Biochemist: The target is a bacterial DUF3788 domain-containing protein, with this sequence: MNGGVMAVGVFTENEHEPTADEISTALGPAKPLWDELVQFIEENYQIAGEFLFYGKKYGWTRRYRKSGKALTSLFPAKGCFIAQVVLNPPQTEKALGANLSKSTLQMIKEAKAYHDGRWLFIKVASKQTLKDVKQLLLIKRKPVKK

The starting design is a 65-residue minibinder: EPGFTMNDLLDVIEELAERKGLSPEERDRIIDRAFDLYFEEGLSPYAIARLNPDLYQVYLEVMNQ

Folding the sequences together gives this model.
Amino acid sequence: MNGGVMAVGVFTENEHEPTADEISTALGPAKPLWDELVQFIEENYQIAGEFLFYGKKYGWTRRYRKSGKALTSLFPAKGCFIAQVVLNPPQTEKALGANLSKSTLQMIKEAKAYHDGRWLFIKVASKQTLKDVKQLLLIKRKPVKK
Amino acid sequence: EPGFTMNDLLDVIEELAERKGLSPEERDRIIDRAFDLYFEEGLSPYAIARLNPDLYQVYLEVMNQ
Repeated sequence: MNGGVMAVGVFTENEHEPTADEISTALGPAKPLWDELVQFIEENYQIAGEFLFYGKKYGWTRRYRKSGKALTSLFPAKGCFIAQVVLNPPQTEKALGANLSKSTLQMIKEAKAYHDGRWLFIKVASKQTLKDVKQLLLIKRKPVKK
Repeated sequence: EPGFTMNDLLDVIEELAERKGLSPEERDRIIDRAFDLYFEEGLSPYAIARLNPDLYQVYLEVMNQ
């Protein structure tokens, strides 16, 4: 999947940063899942996202970083969004042992290891996949203790 | 944590674009090329930075801070 990647997100023009309404319209039924993940990230890590344009192949993304290190990038798409997560080898090992759905486990097993890790582009259109993404984020970076 | 990552390279590309006043189109071409080199050719983010002299100069400045 990594080779020959087509556009990941739906907003592929640098000159037009999407508005909140445009994002909501694109997400459609996935909007509640997007909102839930944004809230999960911001509450558990005490961070804000930033919108960035990742070139025409990927599009506009809401990027999250904790202490300058990548956590996830969320790409609005049609009827879904793509949660991008990079796992290094120890994180990959932990993820493969976690209680994730079969499809997410298969994606991790099939992902090619690049220099900074395995790049997962997870299509989120269901509660189960959203749960998987939350678990992957917790594996990648420890949340802020309350 | 790994050293210089693609996320770090993207930040360096943003800095280059600001310093040189690159058009959105020029910036986007550099980003698209960087992802192609990373995913299609398997280059490290460091190797990608080294291929563009202007980008490599910004990389060096970032590493010295």

Where do they meet?

Structural biologist: The binder's first two helices lie against target strands and loops bearing aromatic Y54, Y58, Y114 and W119 and basic K57, R63 and R65. All structures and binding outcomes here are computed predictions, not measurements. Residues are the binder's unless assigned to the target.

Biochemist: The first round is D28S/E40K, both in helix 2.

Structural biologist: D28 hydrogen-bonds to target N14 and rests against target F53, while E40 has no stable partner. The variant is level with the start by the score and is set aside. Serine only grazes the target, and K40 sits near the like charge of target K57. A new backbone hydrogen bond from P24 to target N14 may compensate.

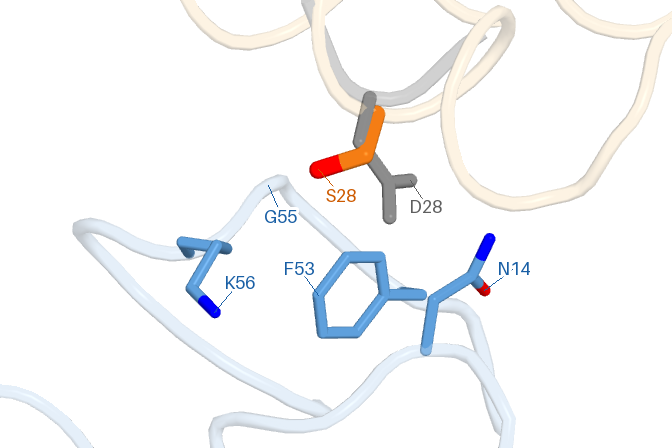
D28S near target N14, F53, G55 and K56, with the old side chain gray, the new one orange and target residues blue. In every panel, a dashed line is a polar contact in that particular model; the description keeps to bonds found in a majority of the models.

Biochemist: What about F35E/F39M/E40Q?

Structural biologist: Both phenylalanines, in helix 2, contact target Y58 and W119, and F39 also meets target Y114. The variant is far less likely to bind, by the model, and finds no reliable placement. Losing two rings and putting a charge among aromatics is the probable cause.

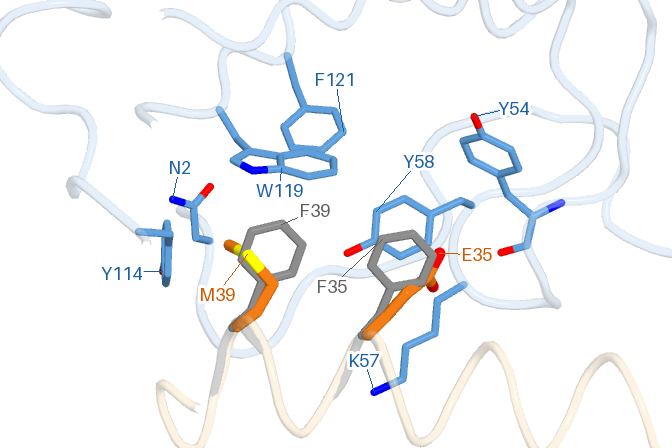
F35E/F39M laid onto the earlier pose, near target Y58, Y114 and W119.

Biochemist: And D32E/G42D/Q57K?

Structural biologist: D32 hydrogen-bonds to the backbone of target K56, loop residue G42 uses its backbone to bond with target H115, and Q57 in helix 4 has no lasting contact. This design is predicted to bind more tightly and becomes the current lead. Both bonds persist, the longer E32 reaches target G55, and D42 forms a salt bridge with target K112. Binder K57 finds no partner, so the acids seem likelier contributors, though neither is isolated.

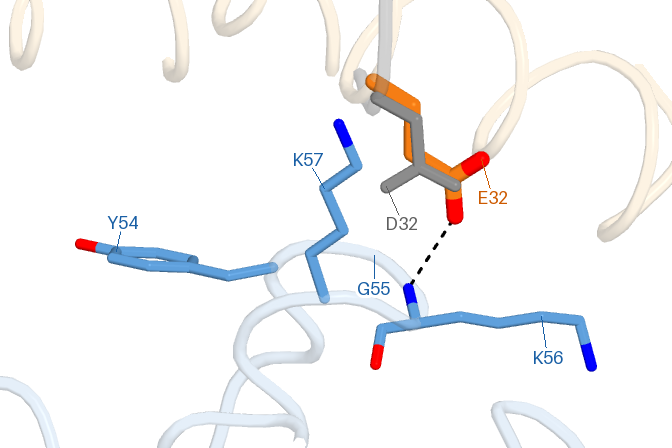
D32E beside target Y54, G55, K56 and K57.

Biochemist: How does N7E/S44P fare?

Structural biologist: N7 in helix 1 hydrogen-bonds to target Y54 and touches target A70, while loop residue S44 leans on target H115. The pair is superior by the score and joins the current lead. E7 now bonds to target Q84 and contacts target A70, V86 and W119. P44 and P45 both meet target H115, although D42 loses its backbone bond there. Glutamate's reach and a stiffer loop could each help.

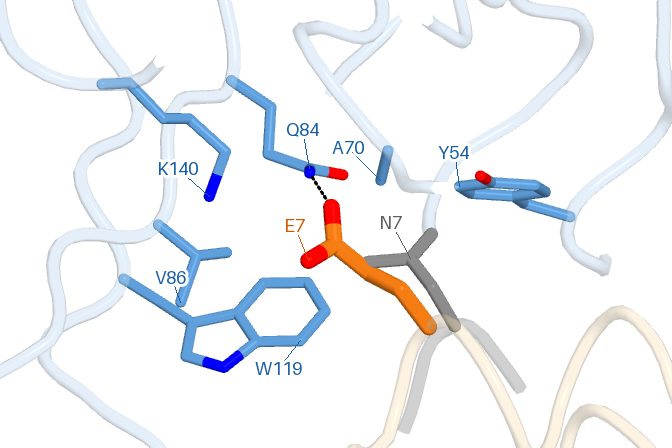
N7E among target Y54, A70, Q84, V86 and W119.

Biochemist: Then F35L/L60I?

Structural biologist: F35 now nestles among target Y54, Y58 and W119, and L60 in helix 4 makes no regular contact. The variant is predicted to bind more weakly and is dropped. Leucine retains only target Y58, while I60 stays off the interface. E7 gains a salt bridge with target K140, but that apparently cannot replace a ring spanning three aromatics.

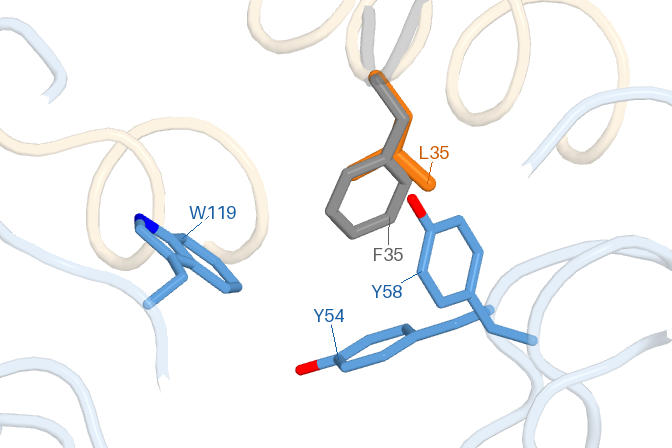
F35L beside target Y54, Y58 and W119.

Biochemist: What happens with T5Y/F39M?

Structural biologist: T5, just before helix 1, touches target D116, and F39 sits in the aromatic cluster. By the model, binding becomes much less likely, with no dependable arrangement of the complex. Flexible methionine may replace the flat ring poorly, but the bulky tyrosine could also be responsible.

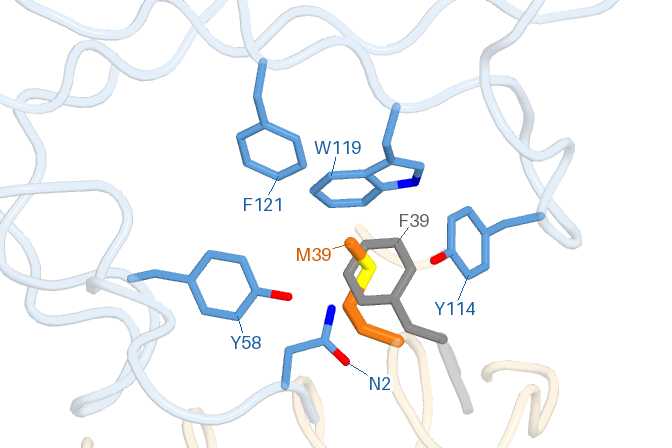
F39M near target Y58, Y114, W119 and F121.

Biochemist: And L10R/D11N, in helix 1?

Structural biologist: L10 lies against target Y54, and D11 forms salt bridges with target R63 and R65. This variant is far inferior by the score. R10 still touches target Y54 but brings positive charge near target R63, and N11 manages only a hydrogen bond to target R65. R27 and D28 also lose their bonds to the target. Repulsion replacing attraction probably unsettles the fit.

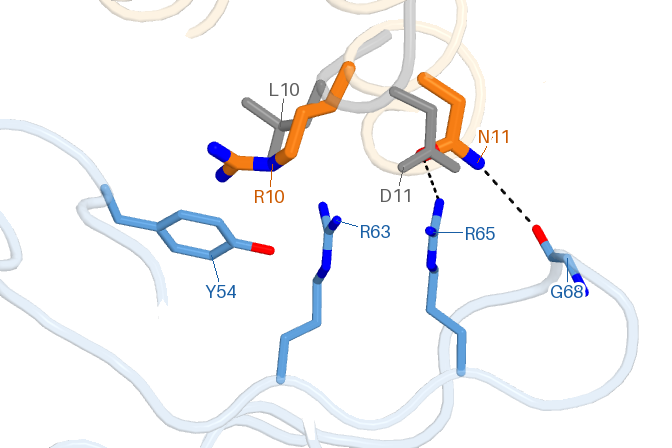
L10R/D11N facing target Y54, R63 and R65.

Biochemist: What does M6W/D8Q/F39W do?

Structural biologist: In helix 1, M6 touches target W119 and its backbone bonds to target D116, while D8 pairs with target K69. F39 has its three aromatic partners. The design is much less likely to bind, by the model, and its position is uncertain. Two tryptophans might overcrowd the cluster, and a charge pair is removed too.

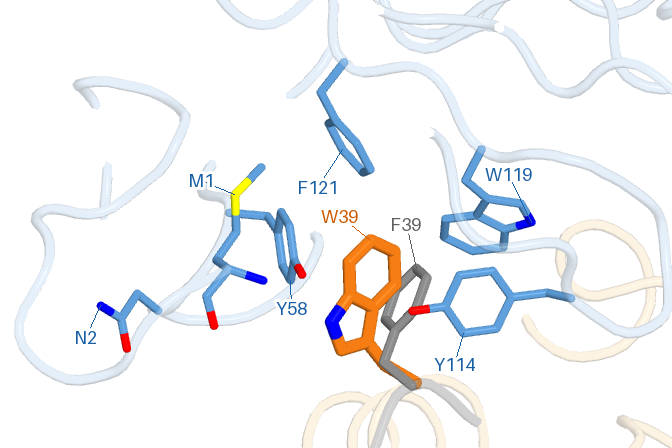
F39W near target Y58, Y114, W119 and F121.

Biochemist: How about P2Q/L10I/D11R?

Structural biologist: P2, near the N-terminus, just brushes target H115. L10 covers target Y54, and D11 engages the two target arginines. The variant is predicted to bind far more weakly. Q2 has no settled contact, I10 keeps target Y54, and R11 merely lies against target R65. Backbone hydrogen bonds shift along helix 2, but charge reversal beside the arginines is the likeliest problem.

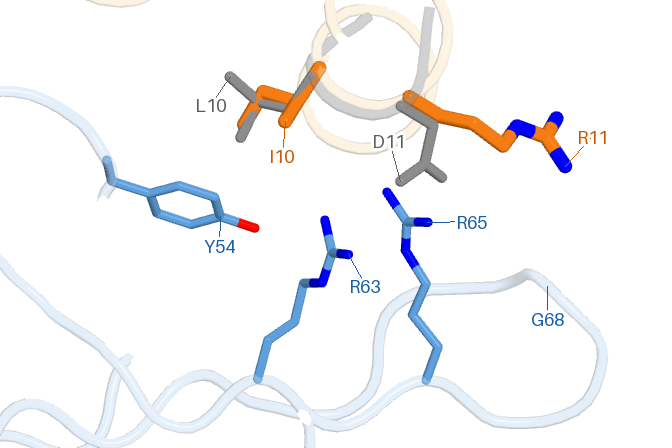
L10I/D11R facing target Y54, R63 and R65.

Biochemist: And D36A/D42S?

Structural biologist: D36 in helix 2 makes a salt bridge with target K57, as D42 does with target K112. The variant is about equal by the score, so the current lead stays. Alanine loses its contact, while serine hydrogen-bonds to target K112. These lysine pairings seem dispensable, perhaps because water competes for them.

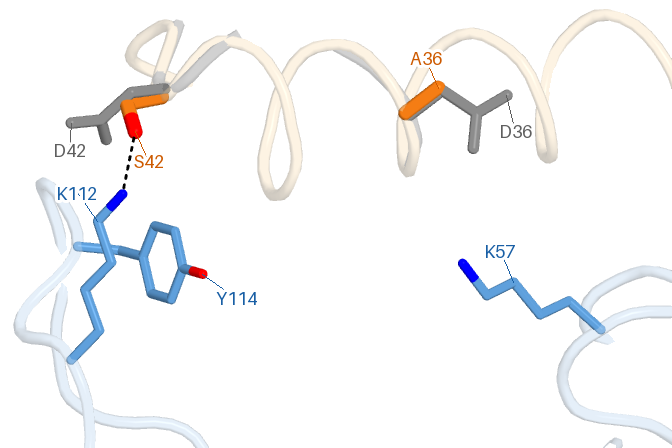
D36A/D42S near target K57, K112 and Y114.

Biochemist: What of E7R/F39Y?

Structural biologist: E7 bonds to target Q84 and contacts target A70, V86 and W119, while F39 meets target Y58, Y114 and W119. Binding is far less likely, by the model, and no convincing complex emerges. Arginine may be repelled by nearby basic residues, or the added hydroxyl may not fit.

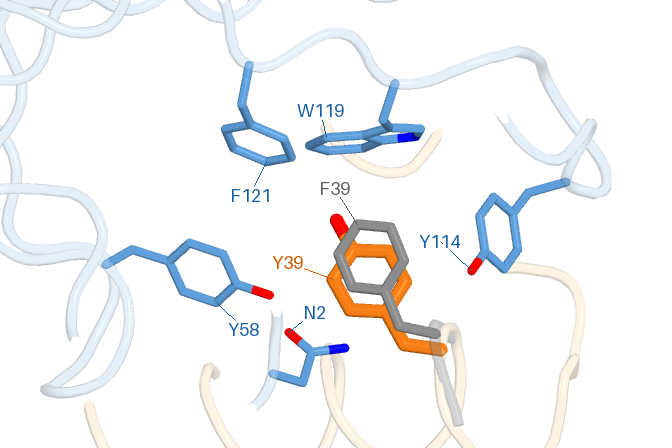
F39Y laid onto the earlier pose, near target Y58, Y114, W119 and F121.

Biochemist: Next is T5Y/E7M/D8Q.

Structural biologist: Their partners include target D116, Q84 and K69, respectively. The result is greatly inferior by the score. Y5, G3 and Y38 gain backbone-mediated bonds with target D116, and P2 reaches target N88. However, M7 keeps only target W119 and Q8 loses the salt bridge. Removing two acids from helix 1 plausibly outweighs those gains.

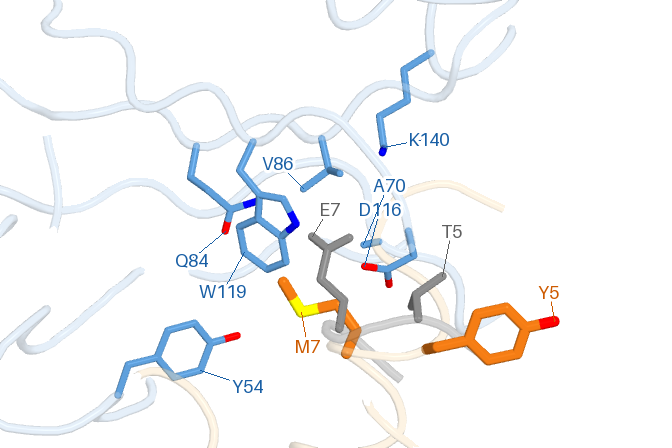
T5Y/E7M near target A70, Q84, D116 and W119.

Biochemist: And E7K/D11N/D28R?

Structural biologist: These acids engage target Q84, the target's R63 and R65, and target N14, respectively. The model makes this design far less likely to bind and cannot place it with confidence. Such a swing toward positive charge presumably clashes with the basic surface.

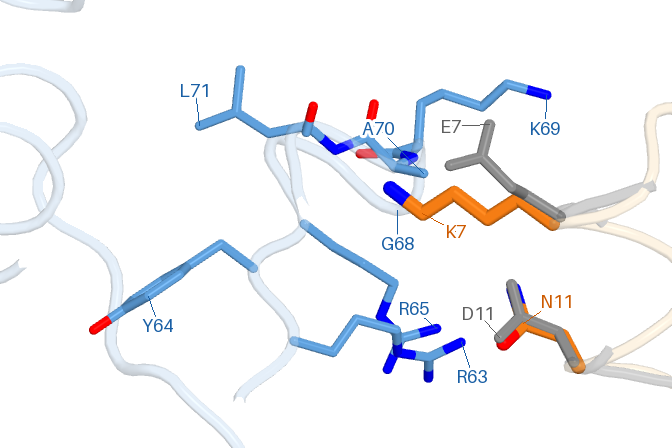
E7K/D11N laid onto the earlier pose, near target R63, R65, K69 and A70.

Biochemist: What about M6K/D36E?

Structural biologist: M6 rests on target W119 with its backbone bonded to target D116, and D36 pairs with target K57. Again binding is much less likely, by the model, with no trustworthy placement. Since even alanine was tolerated at 36, suspicion falls on lysine, whose charge may be costly to bury.

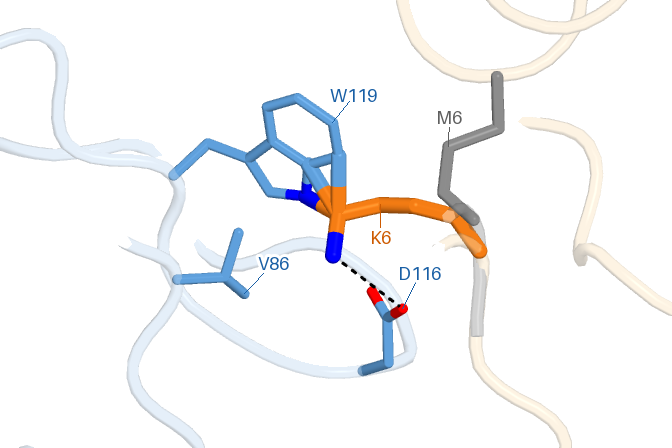
M6K near target V86, D116 and W119.

Biochemist: How does P24K/I31V turn out?

Structural biologist: In helix 2, P24 skims target N14 and I31 contacts target Y54. The design is predicted to bind more tightly and takes over as the current lead. K24 settles against target N14, and V31 keeps target Y54. E7 leaves target W119, gaining a hydrogen bond to target Y54 and a salt bridge with target R63. The smaller valine may permit closer seating, though the edits are not separated.

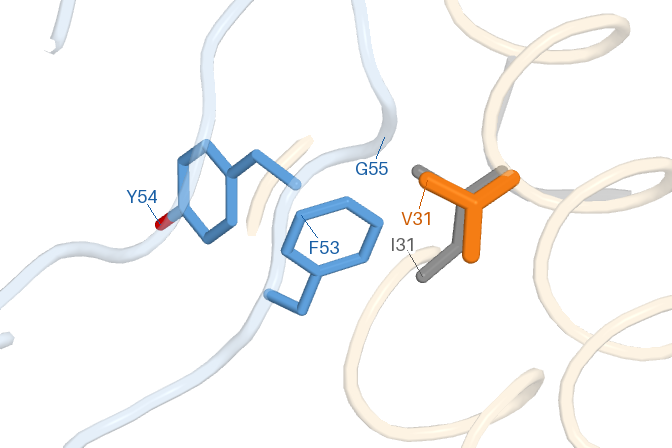
I31V beside target F53, Y54 and G55.

Biochemist: And M6L/P45Q?

Structural biologist: M6 contacts target D116 and W119, and P45, opening helix 3, lies against target H115. The variant proves far inferior by the score. Leucine preserves methionine's contacts, but Q45 loses target H115. Despite new contacts nearby, E7 gives up target Y54 and R63, and F39 loses target Y58. Leucine's branching or the missing proline may shift the binder.

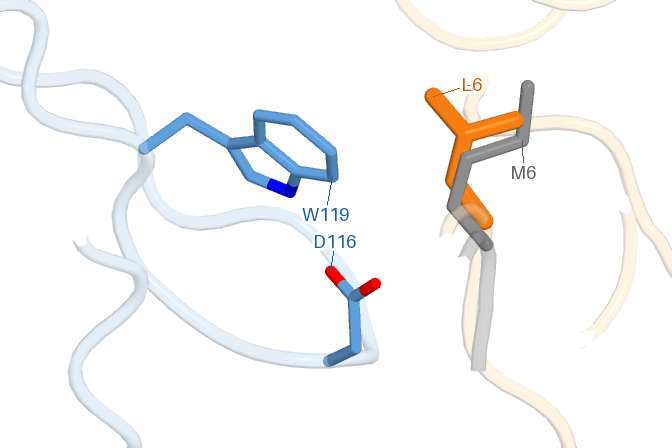
M6L beside target D116 and W119.

Biochemist: What about E32D/F35Y/Y38F?

Structural biologist: E32 engages target G55 and K56, and F35 spans target Y54, Y58 and W119. Y38, also in helix 2, rests on target Y114 and hydrogen-bonds to target D116 and W119. The variant is predicted to bind much more weakly. D32 loses target G55, Y35 loses target Y54, and F38 loses both hydrogen bonds. K24 gains contacts, but E7 and D8 lose salt bridges. Hydroxyl placement probably matters, though the three effects are entangled.

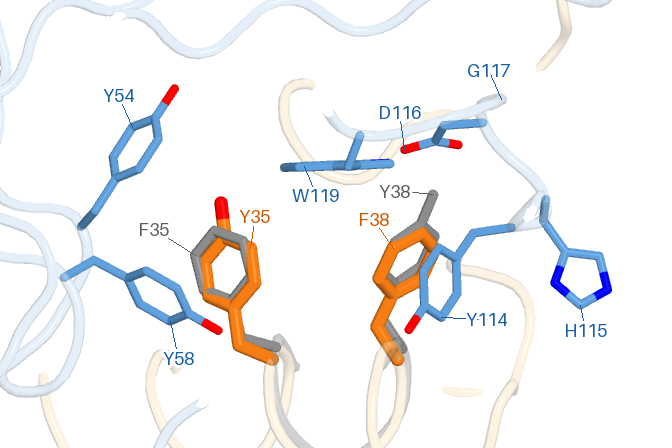
F35Y/Y38F among target Y54, Y58, Y114, D116 and W119.

Biochemist: Which design is best overall?

Structural biologist: The one carrying N7E/P24K/I31V/D32E/G42D/S44P/Q57K. It is far superior to the start by the score, and its interface is modeled with confidence. Its sequence is: EPGFTMEDLLDVIEELAERKGLSKEERDRIVERAFDLYFEEDLPPYAIARLNPDLYKVYLEVMNQ

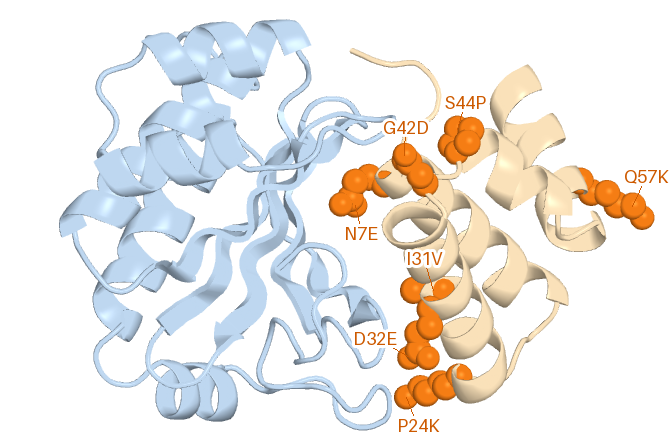
The whole final complex, with the target pale blue, the binder pale orange and side chains differing from the start as orange spheres.

Biochemist: So what does this target want from a binder?

Structural biologist: The predictions favor a hydrophobic core flanked by acids, bearing in mind that every round combined edits. They favor phenylalanines at 35 and 39, tyrosine at 38 and methionine at 6 around target W119 and its aromatic neighbors, with L10 and V31 on target Y54. Helix 1 should offer E7, D8 and D11 to target R63, R65 and K69, and prolines at 44 and 45 suit target H115. Positions 28, 36, 40 and 42 look more forgiving. The predictions argue against neutralizing or reversing the helix 1 acids, putting charge in the core, or reshaping its side chains, even conservatively.